Q: A lone phenylalanine sits among acidic residues on a helix of this target, a phage protein from Paenibacillus. What suits such a site? I am starting from an antibody Fv, numbered sequentially along each chain.

Target: MGKLTDLDEAIFDYEGEHGRIPEKVIVSIKYFNELIKDPKARQAVILSHDGSLTIMGIPCEKKPKQTEDYIFE

Starting Fv: VH: EVQLVESGAEVKKPGSSVKVSCKASGGFSRTYINTWVRQAPGQGLEWVGGFIHFQGTANYAQKFQGRVTITADESTSTAYMELTSLTSEDTAVYYCARIRLVSPKGNNPWGQGTLVTVSS VL: DIQLTQSPSSLSASVGDRVTITCQASQDIIYLLNWYQQKPGKAPNLLIYDAKNLQTGVPSRFRGSGSGTDFTFTISSLQPEDIATYYCQQTYDFPWTFGQGTRLEIK

This is the structural model for those sequences.
């Protein structure tokens, strides 16, 4: 069971509940480091030249002191 | 539930182009790849290419590189595949599909297929 | 491009039989292989994703296994409605590719 798959399924559930995808995903550093081990992260996680980060097209921030694996906004 | 409806069958002459549309009914999501697959009569499935919504980029099979363009219009929930310089070998049913990259579980709808016939 | 080779190209089996189809990749694709069923005149239908995971609504008689370069698709007890052509597809790298297909008939 991969961390990226868990996040993707959570995004799907969020979309079902709210009628839209999240505007932002905030992740812990630990969760992000595990998430990028998934071979699908090669295509799903994008770091742009300006330093902005997206996961499956959703803006993503890494928050060093966050205890939750991820938070949707 | 998302459904994909493709444009109608087309008969084309060699050397011309075709543009097949694929309109989604229902919701929109940026987490999928708009995928195009063709099947010549009596033959297997052949991946033509895909548009990766969350990257804004397209990828094409080598044999179609330079002849195919896949685009998407979010405002109309419609994707397009254009194939140029047609030959009789391009006669096939062209399917569109929405495939979630990370977790393909659940909704991965396919269109009904568009027959493109290229005859001289 | 990653080539997928299915075996056999076609087969006939009786209702109730165990059916096995293999797919061999030209390079290591980890587990990034899907299995599709296509009935005549219909769009392909995803049965198995990422080598072993059953798609929603797919009967449990369908099973996938394998990793690396060698993958197996199994129907534990063939039913009349399983007449179809079966395709493997890799999603490891673009361009995505399909196997040549396996046509399954009932004796």
């Amino acid at each position: 069971m991969g961390k990226l798959t868990d996040l993707d399924e959570a995004i799907f559930d969020y979309e079902g509940e709210h009628g839209r995808i999240p505007e932002k995903v905030i992740v812990s550093i630990k969760y992000f480091n595990e998430l990028i081990k998934d071979p699908k992260a090669r295509q799903a996680v994008i770091l742009s030249h300006d330093g902005s980060l997206t996961i499956m097209g959703i803006p993503c921030e890494k928050k060093p002191k966050q205890t939750e694996d991820y938070i949707f906004e | 539930e998302v459904q994909l409806v493709e444009s109608g069958a087309e008969v084309k002459k060699p050397g011309s182009s075709v543009k097949v549309s694929c309109k989604a009914s229902g919701g929109f999501s940026r987490t999928y790849i708009n995928t195009w697959v063709r099947q010549a009569p009596g033959q297997g499935l052949e991946w033509v290419g895909g548009f990766i919504h969350f990257q804004g980029t397209a990828n094409y099979a080598q044999k179609f590189q330079g002849r195919v363009t896949i685009t998407a219009d979010e405002s109309t929930s419609t994707a397009y595949m254009e194939l140029t310089s047609l030959t009789s070998e391009d006669t096939a049913v062209y399917y569109c599909a929405r495939i979630r990259l990370v977790s393909p579980k659940g909704n991965n709808p396919w269109g009904q297929g568009t027959l493109v016939t290229v005859s001289s | 491009d990653i080539q997928l080779t299915q075996s056999p190209s076609s087969l006939s089996a009786s209702v109730g039989d165990r059916v096995t189809i293999t797919c061999q990749a030209s390079q290591d694709i980890i587990y990034l292989l899907n299995w599709y069923q296509q009935k005549p005149g219909k769009a392909p239908n995803l049965l198995i994703y990422d080598a072993k995971n059953l798609q929603t609504g797919v009967p449990s008689r369908f099973r996938g296994s394998g990793s690396g370069t060698d993958f197996t698709f199994t129907i534990s007890s063939l039913q009349p409605e399983d007449i179809a052509t079966y395709y493997c597809q890799q999603t490891y790298d673009f361009p995505w590719t399909f196997g040549q297909g396996t046509r399954l008939e009932i004796k």

A: The structures and the effects on binding all come from computation, not measurement, and may be mistaken. Binder residues carry VH or VL; the others are the target's. Initially, VH R100 pairs with D8 and lies against that phenylalanine, F12. VH V102 meets L4, D8 and M56, while the VL loops cover P39, K40, R42 and Q43.

Q: What happens with VL I30V, VL Y92W and VL F94M?

A: Predicted affinity holds about level, so the starting design stays. The tryptophan keeps contact with R42, and its backbone hydrogen-bonds to R42 and Q43. However, the valine only grazes P39 and the methionine only grazes Q43, so gains and losses may cancel.

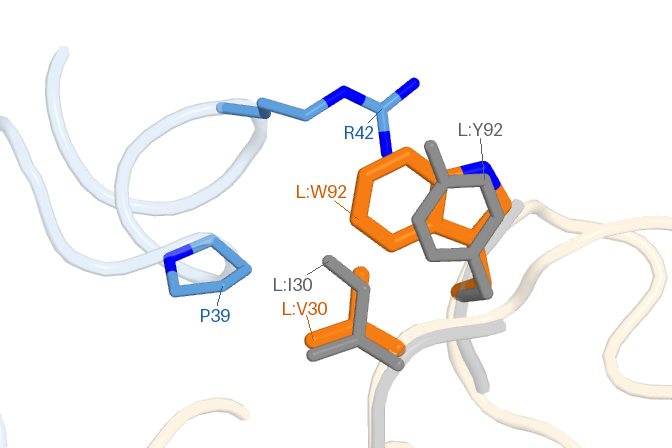
VL Y92W and VL I30V near P39 and R42, with old side chains gray, new ones orange and target residues blue. In every panel, a dashed line is a polar contact in that particular model; the text counts only contacts that most of the models share.

Q: And VL Y31F alone?

A: It performs much like the start in silico and is set aside. Either ring rests on P39, suggesting that the hydroxyl adds little in this pose.

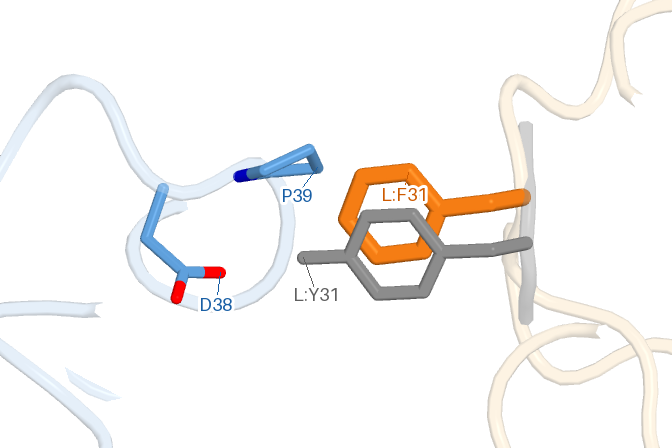
VL Y31F beside target D38 and P39.

Q: What if VL Y31F comes with VH S29L and VL Y92N?

A: Predicted binding is about the same, and the start remains. VH L29 loses the serine's faint contact with E15 and I21. VL N92 trades a ring lying against R42 for a hydrogen bond from its backbone. Neighbouring CDR-H1 residues pick up E15 and I21, without evident net benefit.

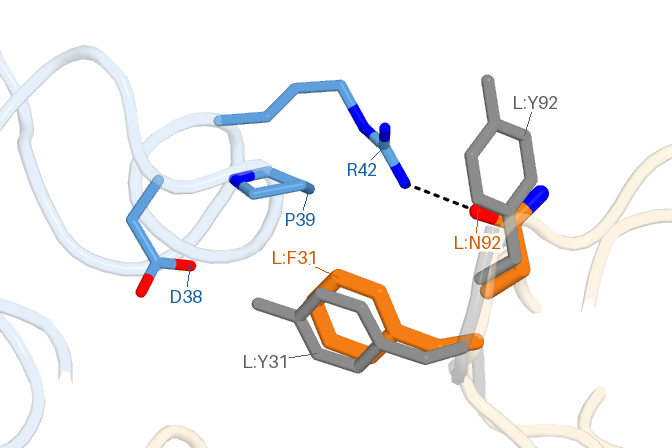
VL Y92N and VL Y31F with target D38, P39 and R42.

Q: How does the variant with VH F28Y and VH L101F fare?

A: It is predicted to bind more tightly and becomes the best design so far. In CDR-H3, the leucine touches Q43 and A44, whereas VH F101 lies against K40 and Q43 and bonds to K40 through its backbone. A broad ring plausibly suits those long side chains. VH position 28 only brushes E15 either way, but the swaps are not tested separately.

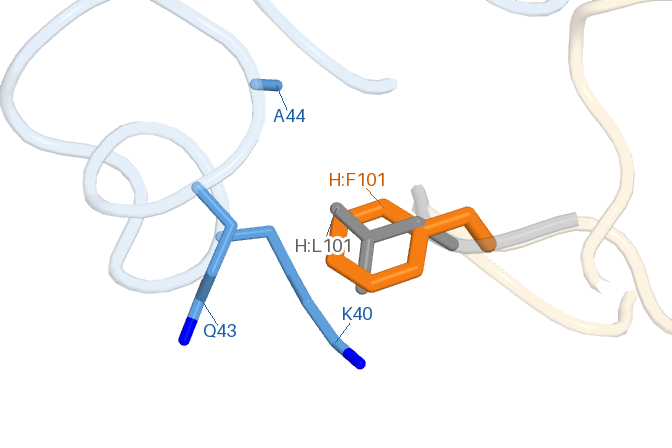
VH L101F among target K40, Q43 and A44.

Q: On that background, what does VL Y92W do alone?

A: Predicted affinity hardly moves, so tyrosine stays. Both residues lean on R42 and bond to it through their backbone. Tryptophan adds a backbone bond to Q43, which apparently counts for little.

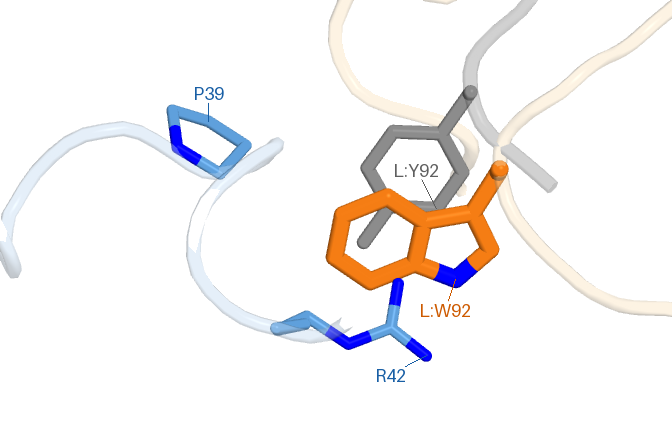
VL Y92W next to target P39 and R42.

Q: What about VH R30F, VH F54N and VH V102Y?

A: This variant underperforms in silico and is dropped. VH F30 loses the arginine's contact with I21, and VH N54 gives up nonpolar contact with A44 and M56 for a hydrogen bond to the G57 backbone. VH Y102 extends to K40 and A44, and the binder shifts position. The lost ring or the added bulk could be responsible.

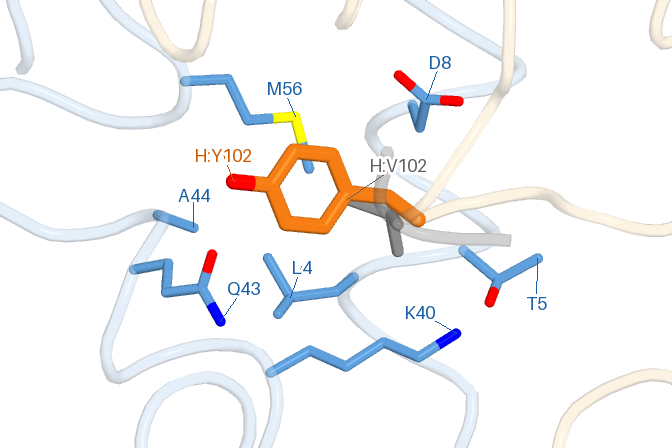
VH V102Y amid target L4, T5, D8, K40, A44 and M56.

Q: What comes of VH S103T?

A: Predicted affinity increases, making this the best design so far. Serine merely skims T5, but threonine hydrogen-bonds to D8 through both backbone and side chain. Its extra methyl group branches the side chain, which may steady the loop and aim the hydroxyl at the carboxylate.

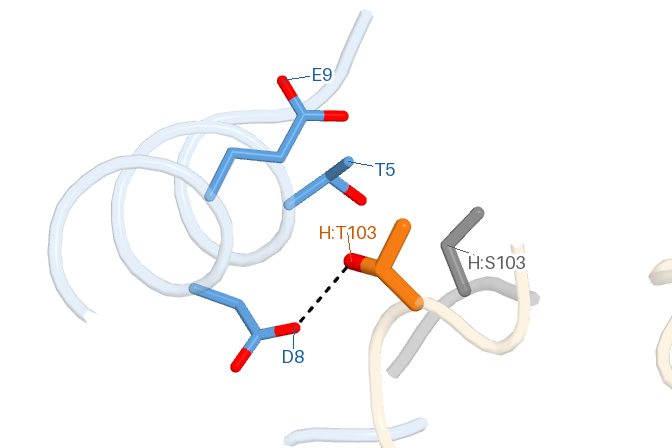
VH S103T alongside target T5, D8 and E9.

Q: And VH R100Y?

A: It is predicted to bind far more weakly, so arginine stays. The arginine forms a salt bridge with D8, bonds to its backbone and rests against F12; tyrosine makes no lasting contact. A neutral ring seems unable to replace a long, positive side chain at this acidic helix.

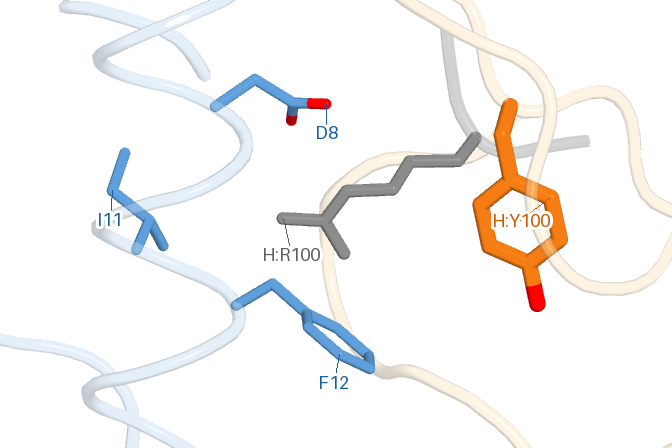
VH R100Y with target D8, I11 and F12.

Q: How do VH Y28F, VH F101P and VH V102I perform together?

A: Predicted affinity decreases, and none is kept. Proline makes a backbone-level contact with K40 but loses the ring's fit against K40, Q43 and A44. Isoleucine retains the valine's contacts, and VH position 28 remains marginal. The missing ring is the likeliest cause, though it is not isolated.

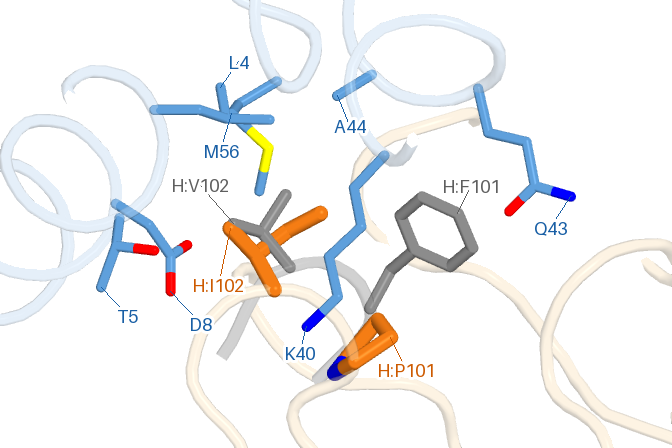
VH V102I and VH F101P against target L4, D8, K40, Q43, A44 and M56.

Q: What about VL D50N with VL F94S?

A: The result is roughly a tie in silico, and neither carries forward. Asparagine forfeits the salt bridge to K40, and serine loses a faint touch on Q43. Either those contacts matter little, or gains elsewhere compensate, such as VH R100 pairing with E15.

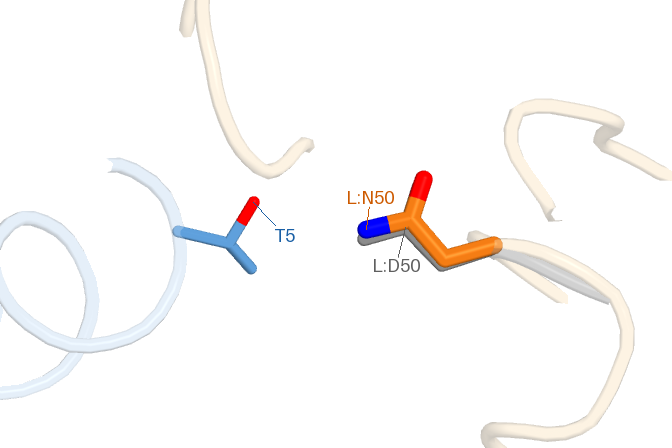
VL D50N near target T5, with the old binder overlaid on the new pose.

Q: Suppose the swaps are VH N34T, VH P104G and VH K105R?

A: That variant outperforms in silico and is now the best design so far. Where lysine scarcely reaches E9, VH R105 forms salt bridges with E9 and D13 and lies against F12. Arginine's flat, charged tip is well suited to carboxylates beside an aromatic ring. VH T34 and VH G104 make no stable target contact but might reshape the loops, so credit belongs to the set.

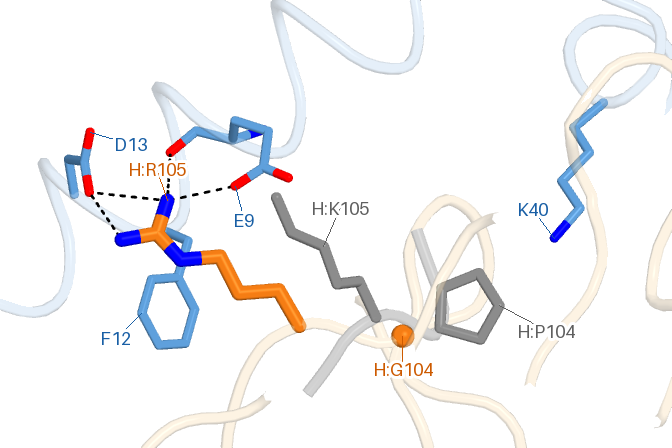
VH K105R and VH P104G with target E9, F12, D13 and K40.

Q: Does VL L32F change anything?

A: Predicted binding is essentially unchanged, so leucine stays. Phenylalanine touches P39 as well as K40, while VH I52 loses contact with Q43, perhaps an even exchange.

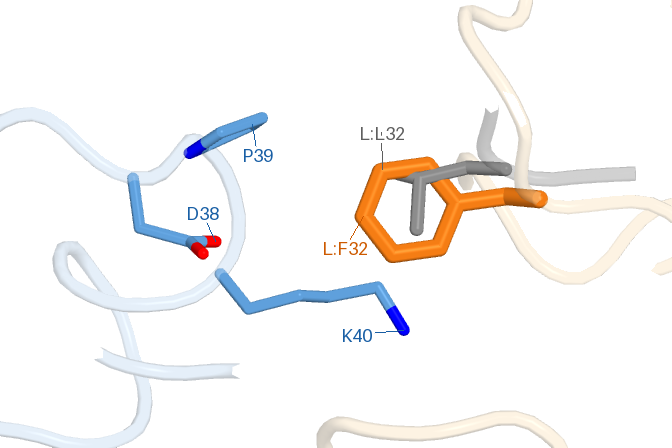
VL L32F beside target D38, P39 and K40.

Q: And VH Q55E with VH T103S?

A: Predicted affinity decreases sharply, and both are discarded. Serine loses the threonine's hydrogen bonds to D8 and its snug fit against T5, D8 and E9, consistent with the earlier preference for threonine. VH E55 still touches Q43, but its negative charge might also carry a cost near an acidic target.

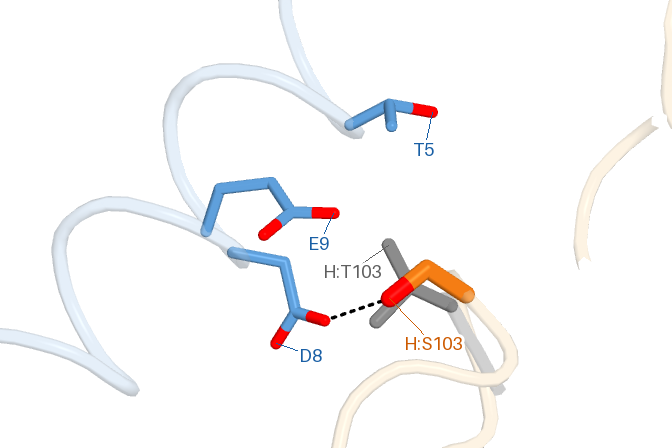
VH T103S facing target T5, D8 and E9.

Q: What does VH R100S do?

A: It underperforms by a wide margin in silico and is not kept. Serine loses the salt bridges to D8 and E15 and the contact with F12, and the binder repositions. Since neither a large nor a small neutral residue substitutes, arginine probably anchors the interface through charge and reach together.

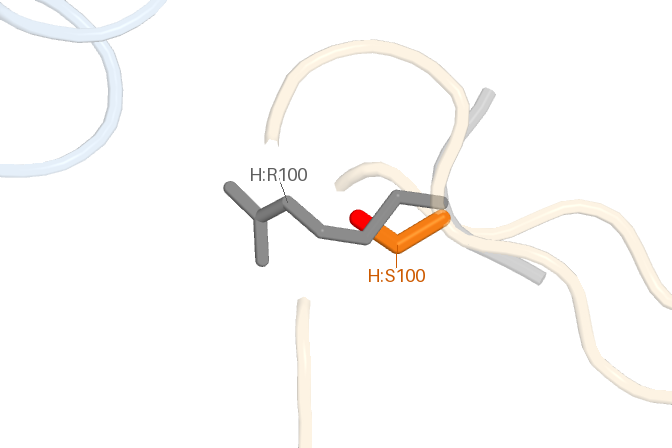
VH R100S, with the old binder overlaid on the new pose and no target residue near enough to draw.

Q: How about VH I52L?

A: Predicted affinity is similar, and isoleucine remains. Both isomers sit against Q43 from CDR-H2, so the branching pattern seems unimportant here.

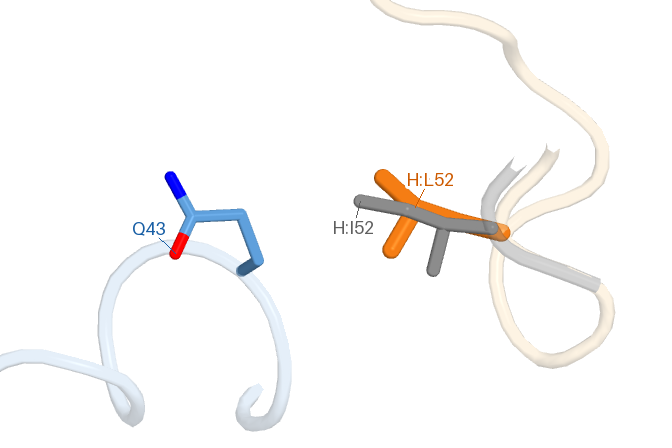
VH I52L next to target Q43.

Q: And the framework swap VL Y49R?

A: It runs level with the best design so far in silico and is left out. Arginine turns a glancing contact with E9 into a salt bridge. VH R105 already pairs with E9, which may make another partner redundant.

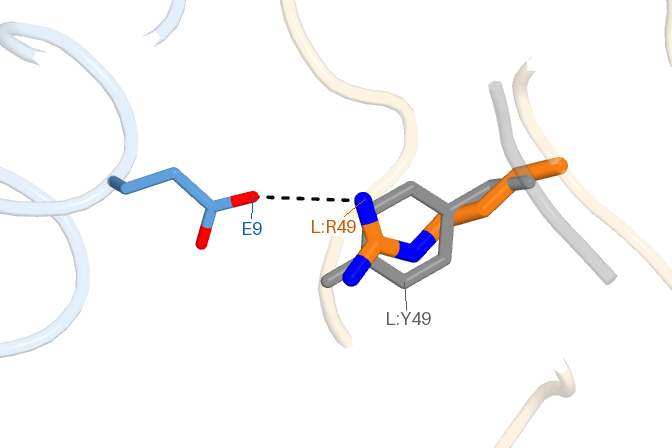
VL Y49R beside target E9.

Q: What happens with VH R30V, VH V102L and VL Y31S?

A: The variant is predicted to bind more weakly and is dropped. VH V30 still touches G57 but loses M56 and the bond to the G57 backbone. VH L102 gains A44 but loses its backbone bond to K40. VL Y31 by now touches M1 and hydrogen-bonds to T5 and the G2 backbone, all of which serine gives up. Any of these losses could contribute.

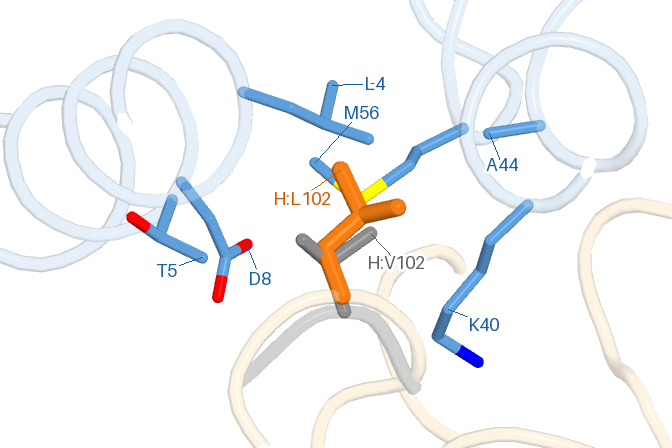
VH V102L among target L4, T5, D8, K40, A44 and M56.

Q: Which design is best overall?

A: The one carrying F28Y, N34T, L101F, S103T, P104G and K105R, all in VH. It is predicted to bind far more tightly than the start, and its interface is modelled with confidence.

Final Fv: VH: EVQLVESGAEVKKPGSSVKVSCKASGGYSRTYITTWVRQAPGQGLEWVGGFIHFQGTANYAQKFQGRVTITADESTSTAYMELTSLTSEDTAVYYCARIRFVTGRGNNPWGQGTLVTVSS VL: DIQLTQSPSSLSASVGDRVTITCQASQDIIYLLNWYQQKPGKAPNLLIYDAKNLQTGVPSRFRGSGSGTDFTFTISSLQPEDIATYYCQQTYDFPWTFGQGTRLEIK

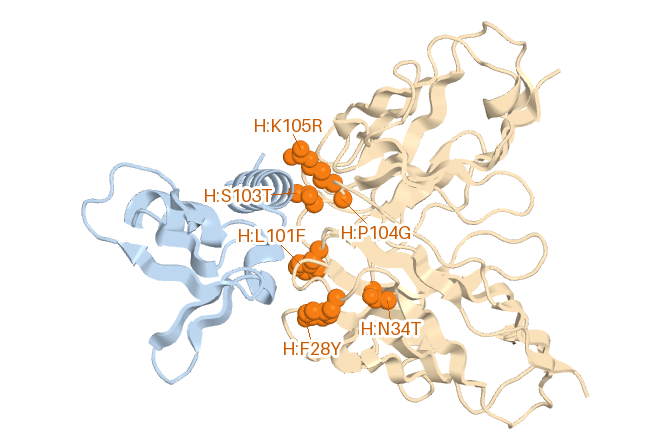
The whole final complex, with the target pale blue, the binder pale orange and side chains that differ from the start as orange spheres.

Q: So what does this target want from a binder?

A: The predictions favor a CDR-H3 that complements the acidic helix. The clearest preferences are arginine at VH 100, meeting D8, E15 and F12, and threonine at VH 103, bonding to D8. Combined swaps also support arginine at VH 105 for E9 and D13, an aromatic ring at VH 101 against K40 and Q43, and a compact nonpolar residue at VH 102 near L4 and M56.

They disfavor a neutral replacement for VH R100 or serine at VH 103 and, less certainly, removing VH R30, VH F54 or the ring of VL Y31. Larger rings near P39 and R42, or another positive charge at E9, add contacts without improving predicted affinity.